Researcher: A leucine at the very end of the target chain lies in the site, along with neighbouring helices and strands. The target is a DUF493 domain-containing protein from Desulfovibrionaceae, possibly just one domain of it: MDESINKFKRVLEEHHEWPCEYTFKFIVPSKSLDELKSLLEGIAHSEKDSKTGKYTSVTATVTADCSDFILNFYQKAATIEGLISL

The starting design is a 92-residue minibinder: SNYGPALINLKDKQGRRGTAFLQFDKEKDTAELVLTYEENGKIVEKDITIKLKDVEKFSDKIIEKYAKKYNVPIEIMRQLIKAVYLIRYDFQ

Modeller: Every structure and binding effect here is a model prediction, and none is an experimental result. Each binder mutant is made from, and compared with, the best design so far, called the template.

Researcher: Binder T19, on strand 2, hydrogen-bonds to target D2 and S4. What does T19S do?

Modeller: It ranks about the same, so the template stays. Serine keeps the hydroxyl, but the pose is too uncertain to show whether those bonds survive.

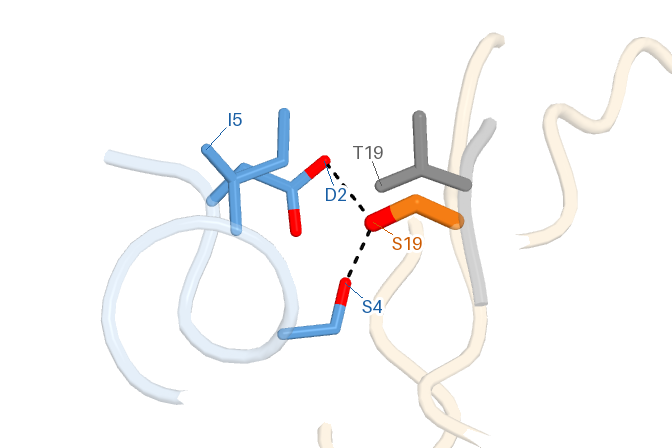
T19S beside target D2, S4 and I5, with the old side chain gray, the new one orange and target residues blue. Each close-up shows one of several predicted models, with close polar atoms joined by dashes; the text follows the consensus of the predictions, so the two can differ.

Researcher: On binder helix 3, A83 rests on target I84, and D90 grazes target S50, K51 and T52. What about A83V with D90R?

Modeller: The pair ranks worse and has no reliable pose. Valine might crowd target I84, or arginine might repel target K51, but neither mutation is isolated.

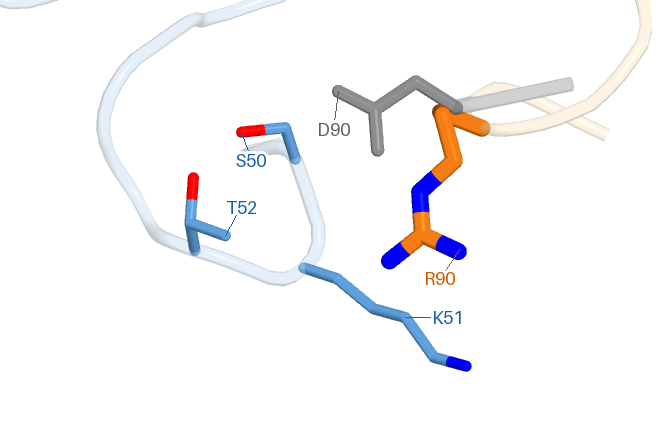
D90R with target S50, K51 and T52.

Researcher: And F21K, E45H and I87M? Binder F21 touches target S4, K7, F8 and V11, binder E45 sits by the like-charged target E3, and binder I87 meets target L86.

Modeller: The ranking hardly moves. In a shifted pose, methionine keeps the contact with target L86, histidine has no steady partner, and lysine lies near target K7, perhaps trading one repulsion for another. Binder Y3 gains contacts with target F8, V11 and L12.

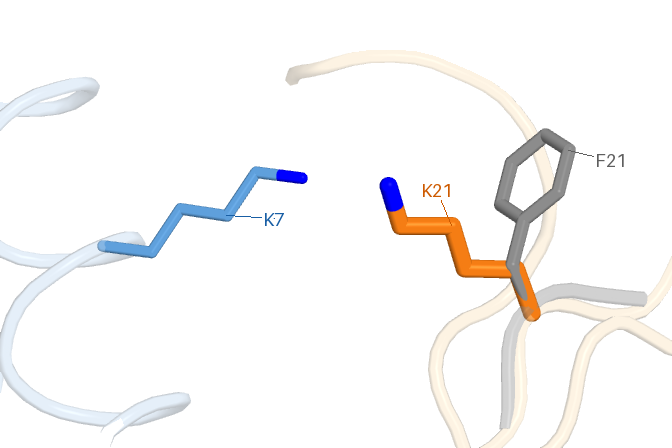
F21K near target K7, with the old binder laid onto the new pose.

Researcher: Binder N9, on strand 1, touches target A78, while binder K13 and I63 make no lasting contact. How do N9S, K13P and I63V fare?

Modeller: They rank level with the template and are not kept. Binder S9 adds a backbone hydrogen bond with target L83, possibly offset by lost contacts with target S4 and V11, or by the other mutations.

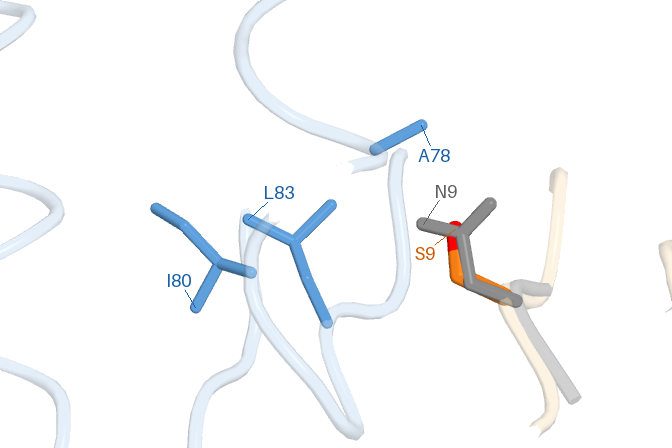
N9S with target A78, I80 and L83.

Researcher: Consider L7F, F21S, A83K and F91W. Binder L7 touches target I5 and F8 and pairs with target S85; binder F21 meets the target's first helix, and binder A83 meets target I84. Binder F91 lies against target I27, D49, S50 and Y55 through S57.

Modeller: This mutant ranks worse, with no dependable placement. Larger rings may fit poorly, or lysine may be unwelcome beside hydrophobic target I84, but the effects cannot be separated.

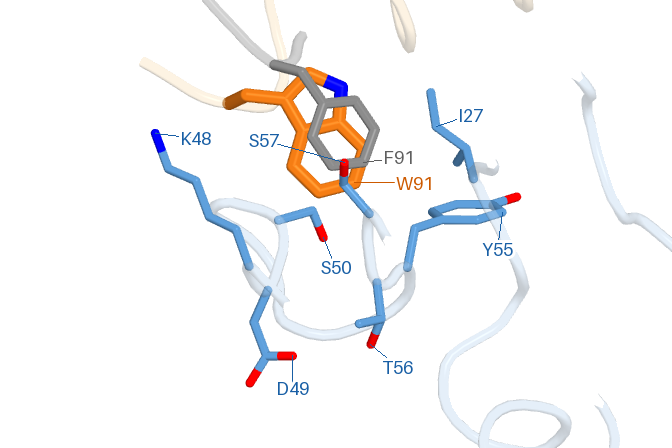
F91W among target I27, K48, D49, S50, Y55, T56 and S57.

Researcher: What about R88Y, where the helix 3 arginine has no steady target partner?

Modeller: Its rank is essentially unchanged. Tyrosine finds no partner either, suggesting that this position contributes little to the interface.

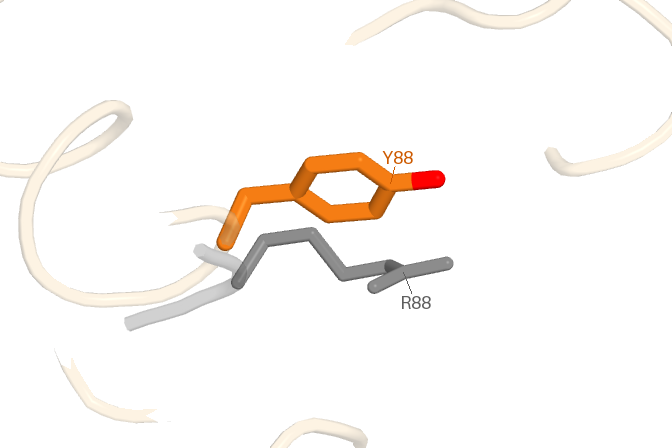
R88Y, with no target residue close enough to draw.

Researcher: What if N9S comes with D90V? The asparagine touches target A78, and the aspartate skims the target loop around S50.

Modeller: That ranks better and becomes the template. Serine keeps target A78 and again bonds backbone to backbone with target L83, while valine only brushes target S50. Extended strand pairing may help, though either mutation could contribute.

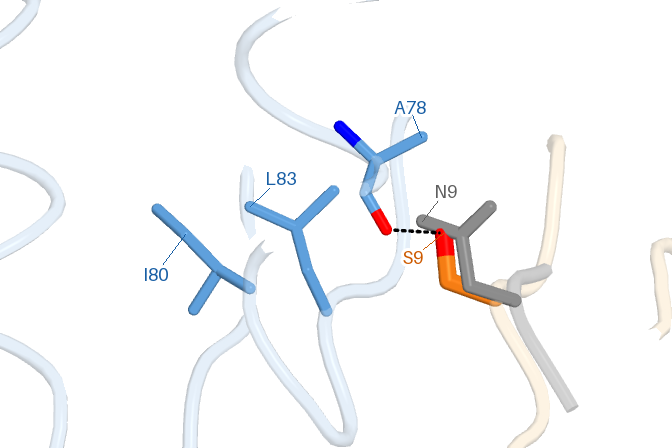
N9S beside target A78, I80 and L83.

Researcher: Binder Q23, on strand 2, has no stable target contact. How does Q23R compare?

Modeller: It ranks better and is carried forward. The pose shifts, but arginine has no steady contact either, so its contacts do not explain the gain.

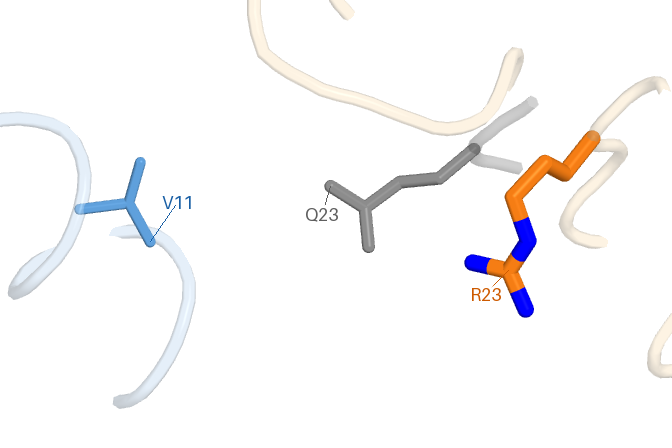
Q23R with target V11.

Researcher: Binder K82, on helix 3, leans on target Y55. What happens with K82R?

Modeller: The mutant ranks better, and R82 joins the template. Arginine keeps the packing and hydrogen-bonds to target Y55, probably because its broad guanidinium group can do both readily.

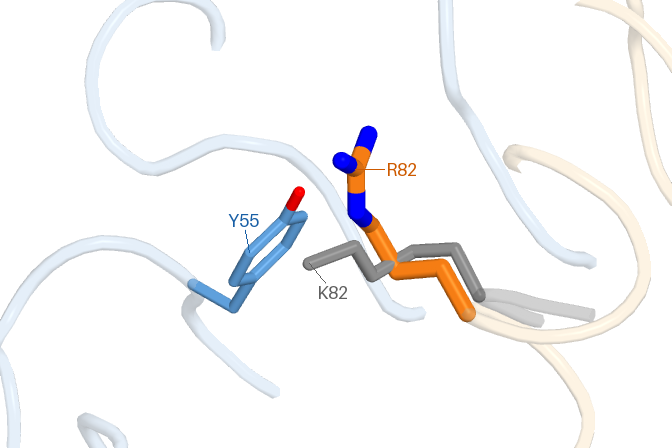
K82R beside target Y55.

Researcher: In this template, binder L7 only pairs its backbone with target S85. What does L7Y do?

Modeller: It ranks far worse. That pairing survives, but binder S1 loses target F8 and L86, and binder Y3 loses target V11. In these surroundings, the larger ring may displace the binder's N-terminus.

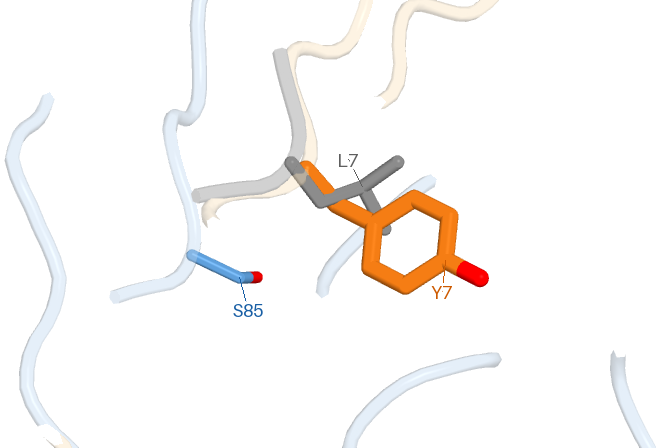
L7Y with target S85.

Researcher: Next door, binder I8 lightly touches target L83 and I84. And I8L?

Modeller: Modest as it looks, this ranks far worse. Leucine settles on target I84, but the pose shifts, binder S1 comes away, and binder N2 loses its bond to the target T23 backbone. Isoleucine's beta branching may support the strand geometry.

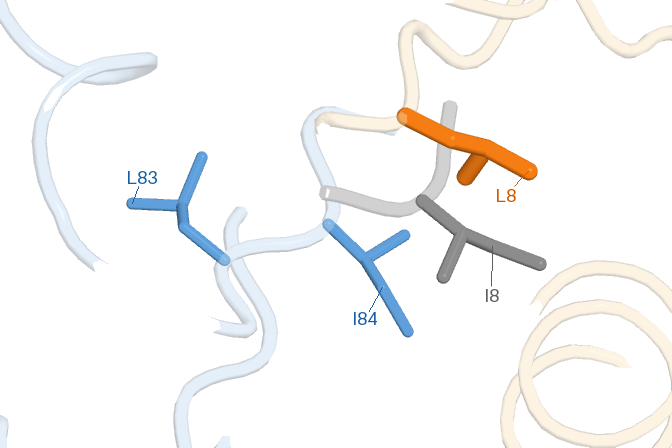
I8L with target L83 and I84.

Researcher: The binder's own L86, on helix 3, rests against target Y55. How does L86R fare?

Modeller: It ranks far worse, and no trustworthy pose emerges. A likely cause is placing a charge near target I27, Y55 and I84, a largely hydrophobic patch.

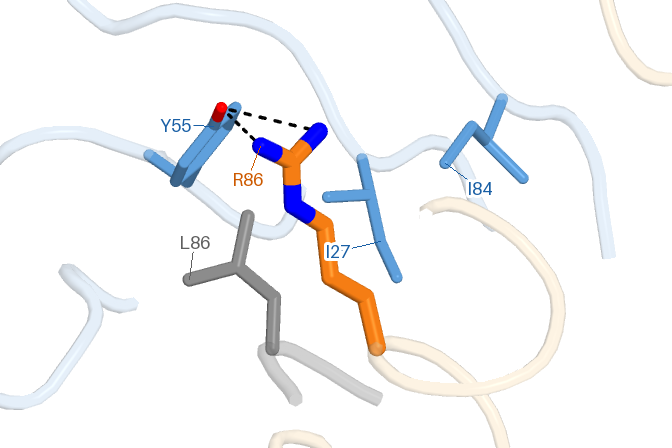
Binder L86R with target I27, Y55 and I84.

Researcher: Binder Y3, in the N-terminal loop, contacts target V11, L12, H15 and H16, and hydrogen-bonds to that last histidine. What about Y3K?

Modeller: Lysine ranks worse. It holds no steady contact, and binder S1 and N2 lose interactions too. A flexible, charged chain presumably cannot replace a ring lying against the target helix.

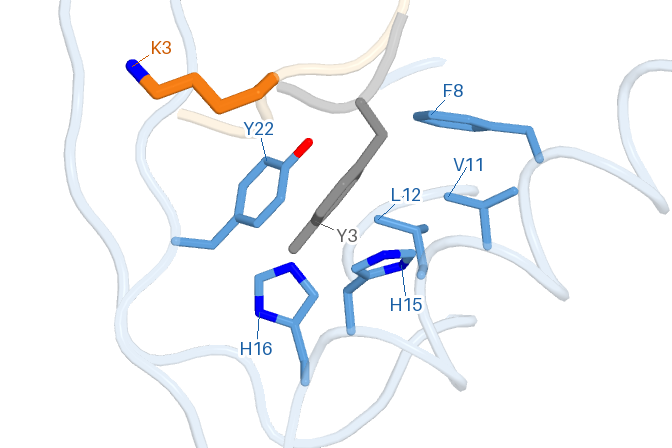
Y3K with target F8, V11, L12, H15, H16 and Y22.

Researcher: Binder S9 hydrogen-bonds to the backbones of target A78 and L83. What does the reversal S9N show?

Modeller: It ranks worse. Asparagine touches target A78 but makes neither bond. This isolates serine's benefit, which plausibly comes from a small side chain letting the backbones approach.

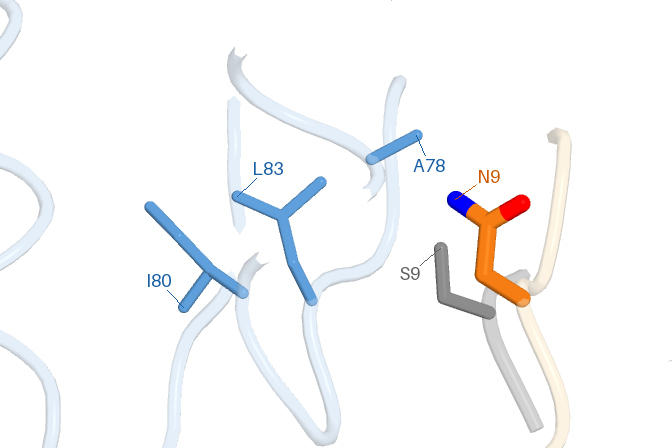
S9N with target A78, I80 and L83.

Researcher: Suppose I8L comes with V90E. Binder I8 skims target L83 and I84, and binder V90 grazes target S50.

Modeller: Together they rank far worse. Glutamate hydrogen-bonds to target S50 and the target K51 backbone, but the pose shifts and binder S1 and N2 lose contacts. That echoes I8L alone, making leucine the likelier cause.

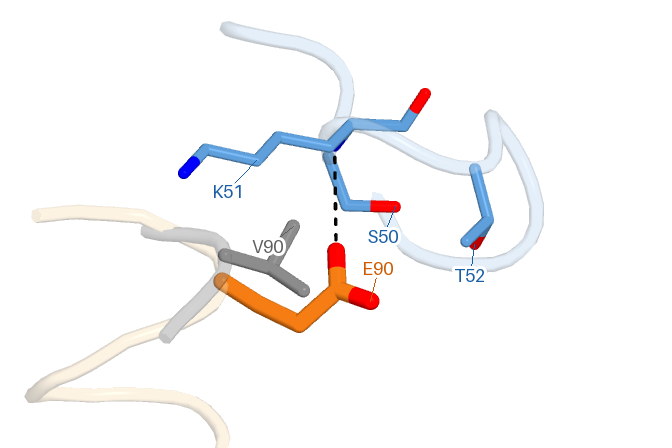
V90E with target S50, K51 and T52.

Researcher: How about Y3L, replacing the ring that lies on target V11, L12, H15 and H16?

Modeller: Leucine ranks worse as well. It finds no lasting contact, and binder S1 loses target F8. Hydrophobicity alone seems insufficient without tyrosine's reach, ring or hydroxyl.

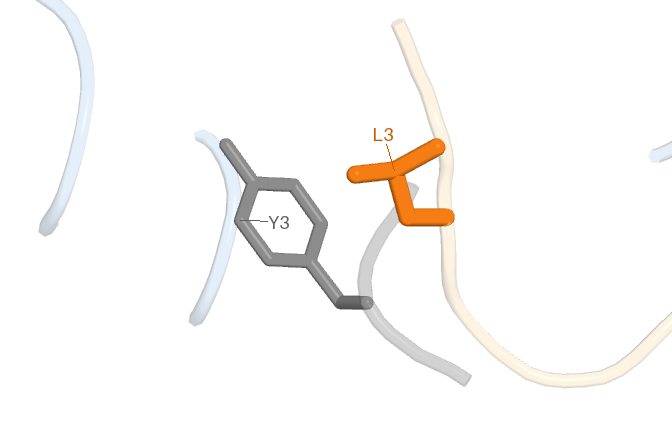
Y3L, with the old binder laid onto the new pose and no target residue close enough to draw.

Researcher: What of L7Y, F21L and K51S together? Binder L7 pairs with target S85, while binder F21 and K51 have no steady contact in this template.

Modeller: The combination ranks better, and all three are kept. Binder Y7 retains the pairing and reaches target A78; the other two remain off the interface. Since L7Y alone ranks far worse, context matters. Perhaps the smaller residue at binder position 21 makes room for the ring, though K51S may also contribute.

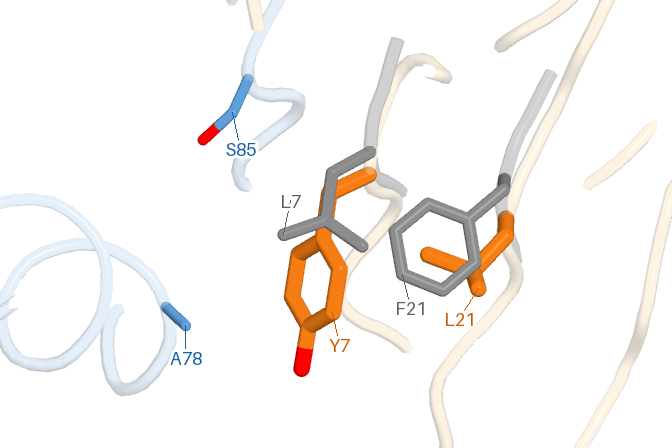
L7Y and F21L with target A78 and S85.

Researcher: And T19S, R23E, K26E and V90E? Of these binder residues, only V90 steadily touches the target, at S50.

Modeller: This mutant ranks better and becomes the template. Binder E90 lies against target S50 and K51 and hydrogen-bonds to the latter's backbone, while the other three have no steady partners. Glutamate plausibly suits that polar, lysine-bearing loop, but cannot take sole credit.

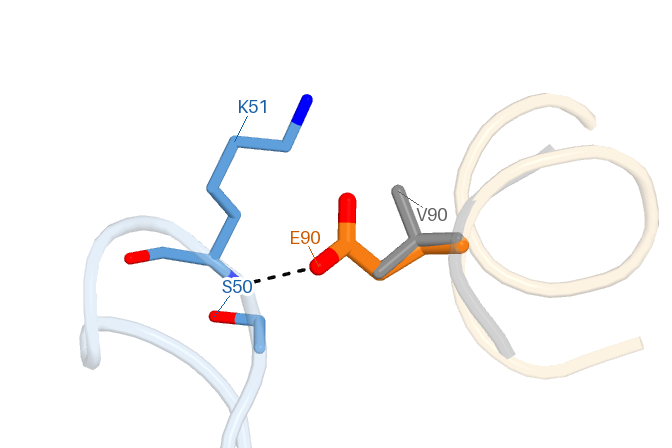
V90E beside target S50 and K51.

Researcher: What about N2V, S9V and E90Q? Binder N2 touches target Y22 and bonds to the target T23 backbone, binder S9 bonds to target A78 and L83, and binder E90 to target K51.

Modeller: They rank worse. Binder V2 merely brushes target Y22, binder V9 keeps its backbone pairing but lacks the bond to target A78, and binder Q90 packs without bonding. Any of these lost hydrogen bonds could be responsible.

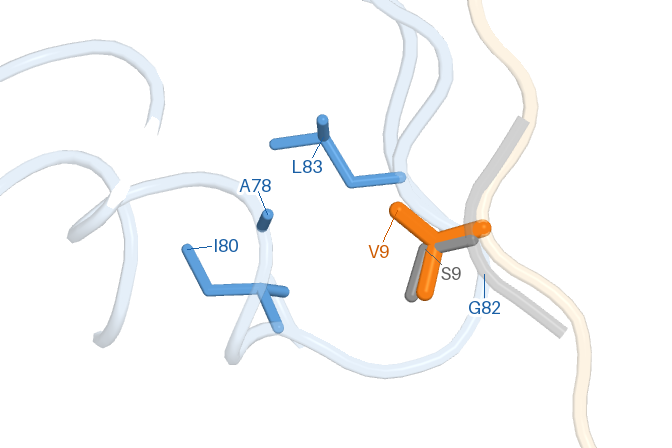
S9V with target A78, I80, G82 and L83.

Researcher: Which design comes out best overall?

Modeller: It carries L7Y, N9S, T19S, F21L, Q23E, K26E, K51S, K82R and D90E, has a confidently predicted interface, and ranks far better than the start: SNYGPAYISLKDKQGRRGSALLEFDEEKDTAELVLTYEENGKIVEKDITISLKDVEKFSDKIIEKYAKKYNVPIEIMRQLIRAVYLIRYEFQ

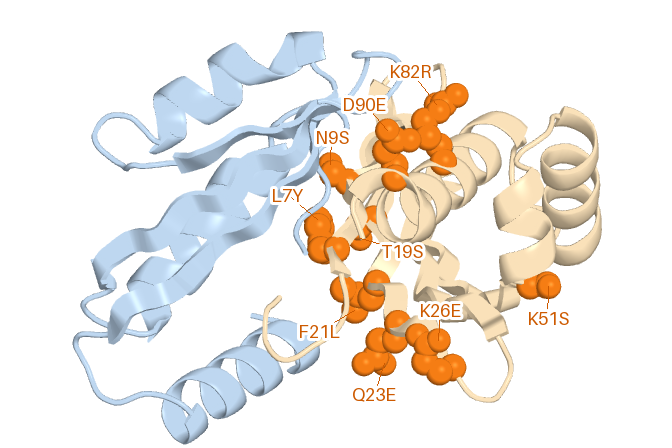
The whole final complex, with the target pale blue, the binder pale orange and side chains that differ from the start as orange spheres.

Researcher: What does this target want from a binder?

Modeller: The predictions favor a strand that pairs with target L83 and S85, with isoleucine at binder position 8 and a small hydrogen-bonding serine at 9. Tyrosine at 7 is favored only in the company of F21L and K51S. Ahead of that strand, binder S1 bonds to the target's terminal L86, binder N2 reaches the target T23 backbone, and binder Y3 lays its ring along the target helix.

On helix 3, they favor binder R82 against target Y55, and retain nonpolar binder A83, L86 and I87 over target I27, Y55, I84 and L86. Binder F91 covers the adjoining target strands, and binder E90 fits the loop at target K51.

They disfavor arginine at binder position 86, leucine at 8, asparagine at 9, and lysine or leucine at 3. More broadly, avoid dislodging the binder's N-terminus: mutants that lose its backbone bonds are predicted to bind less well, even when they gain contacts elsewhere.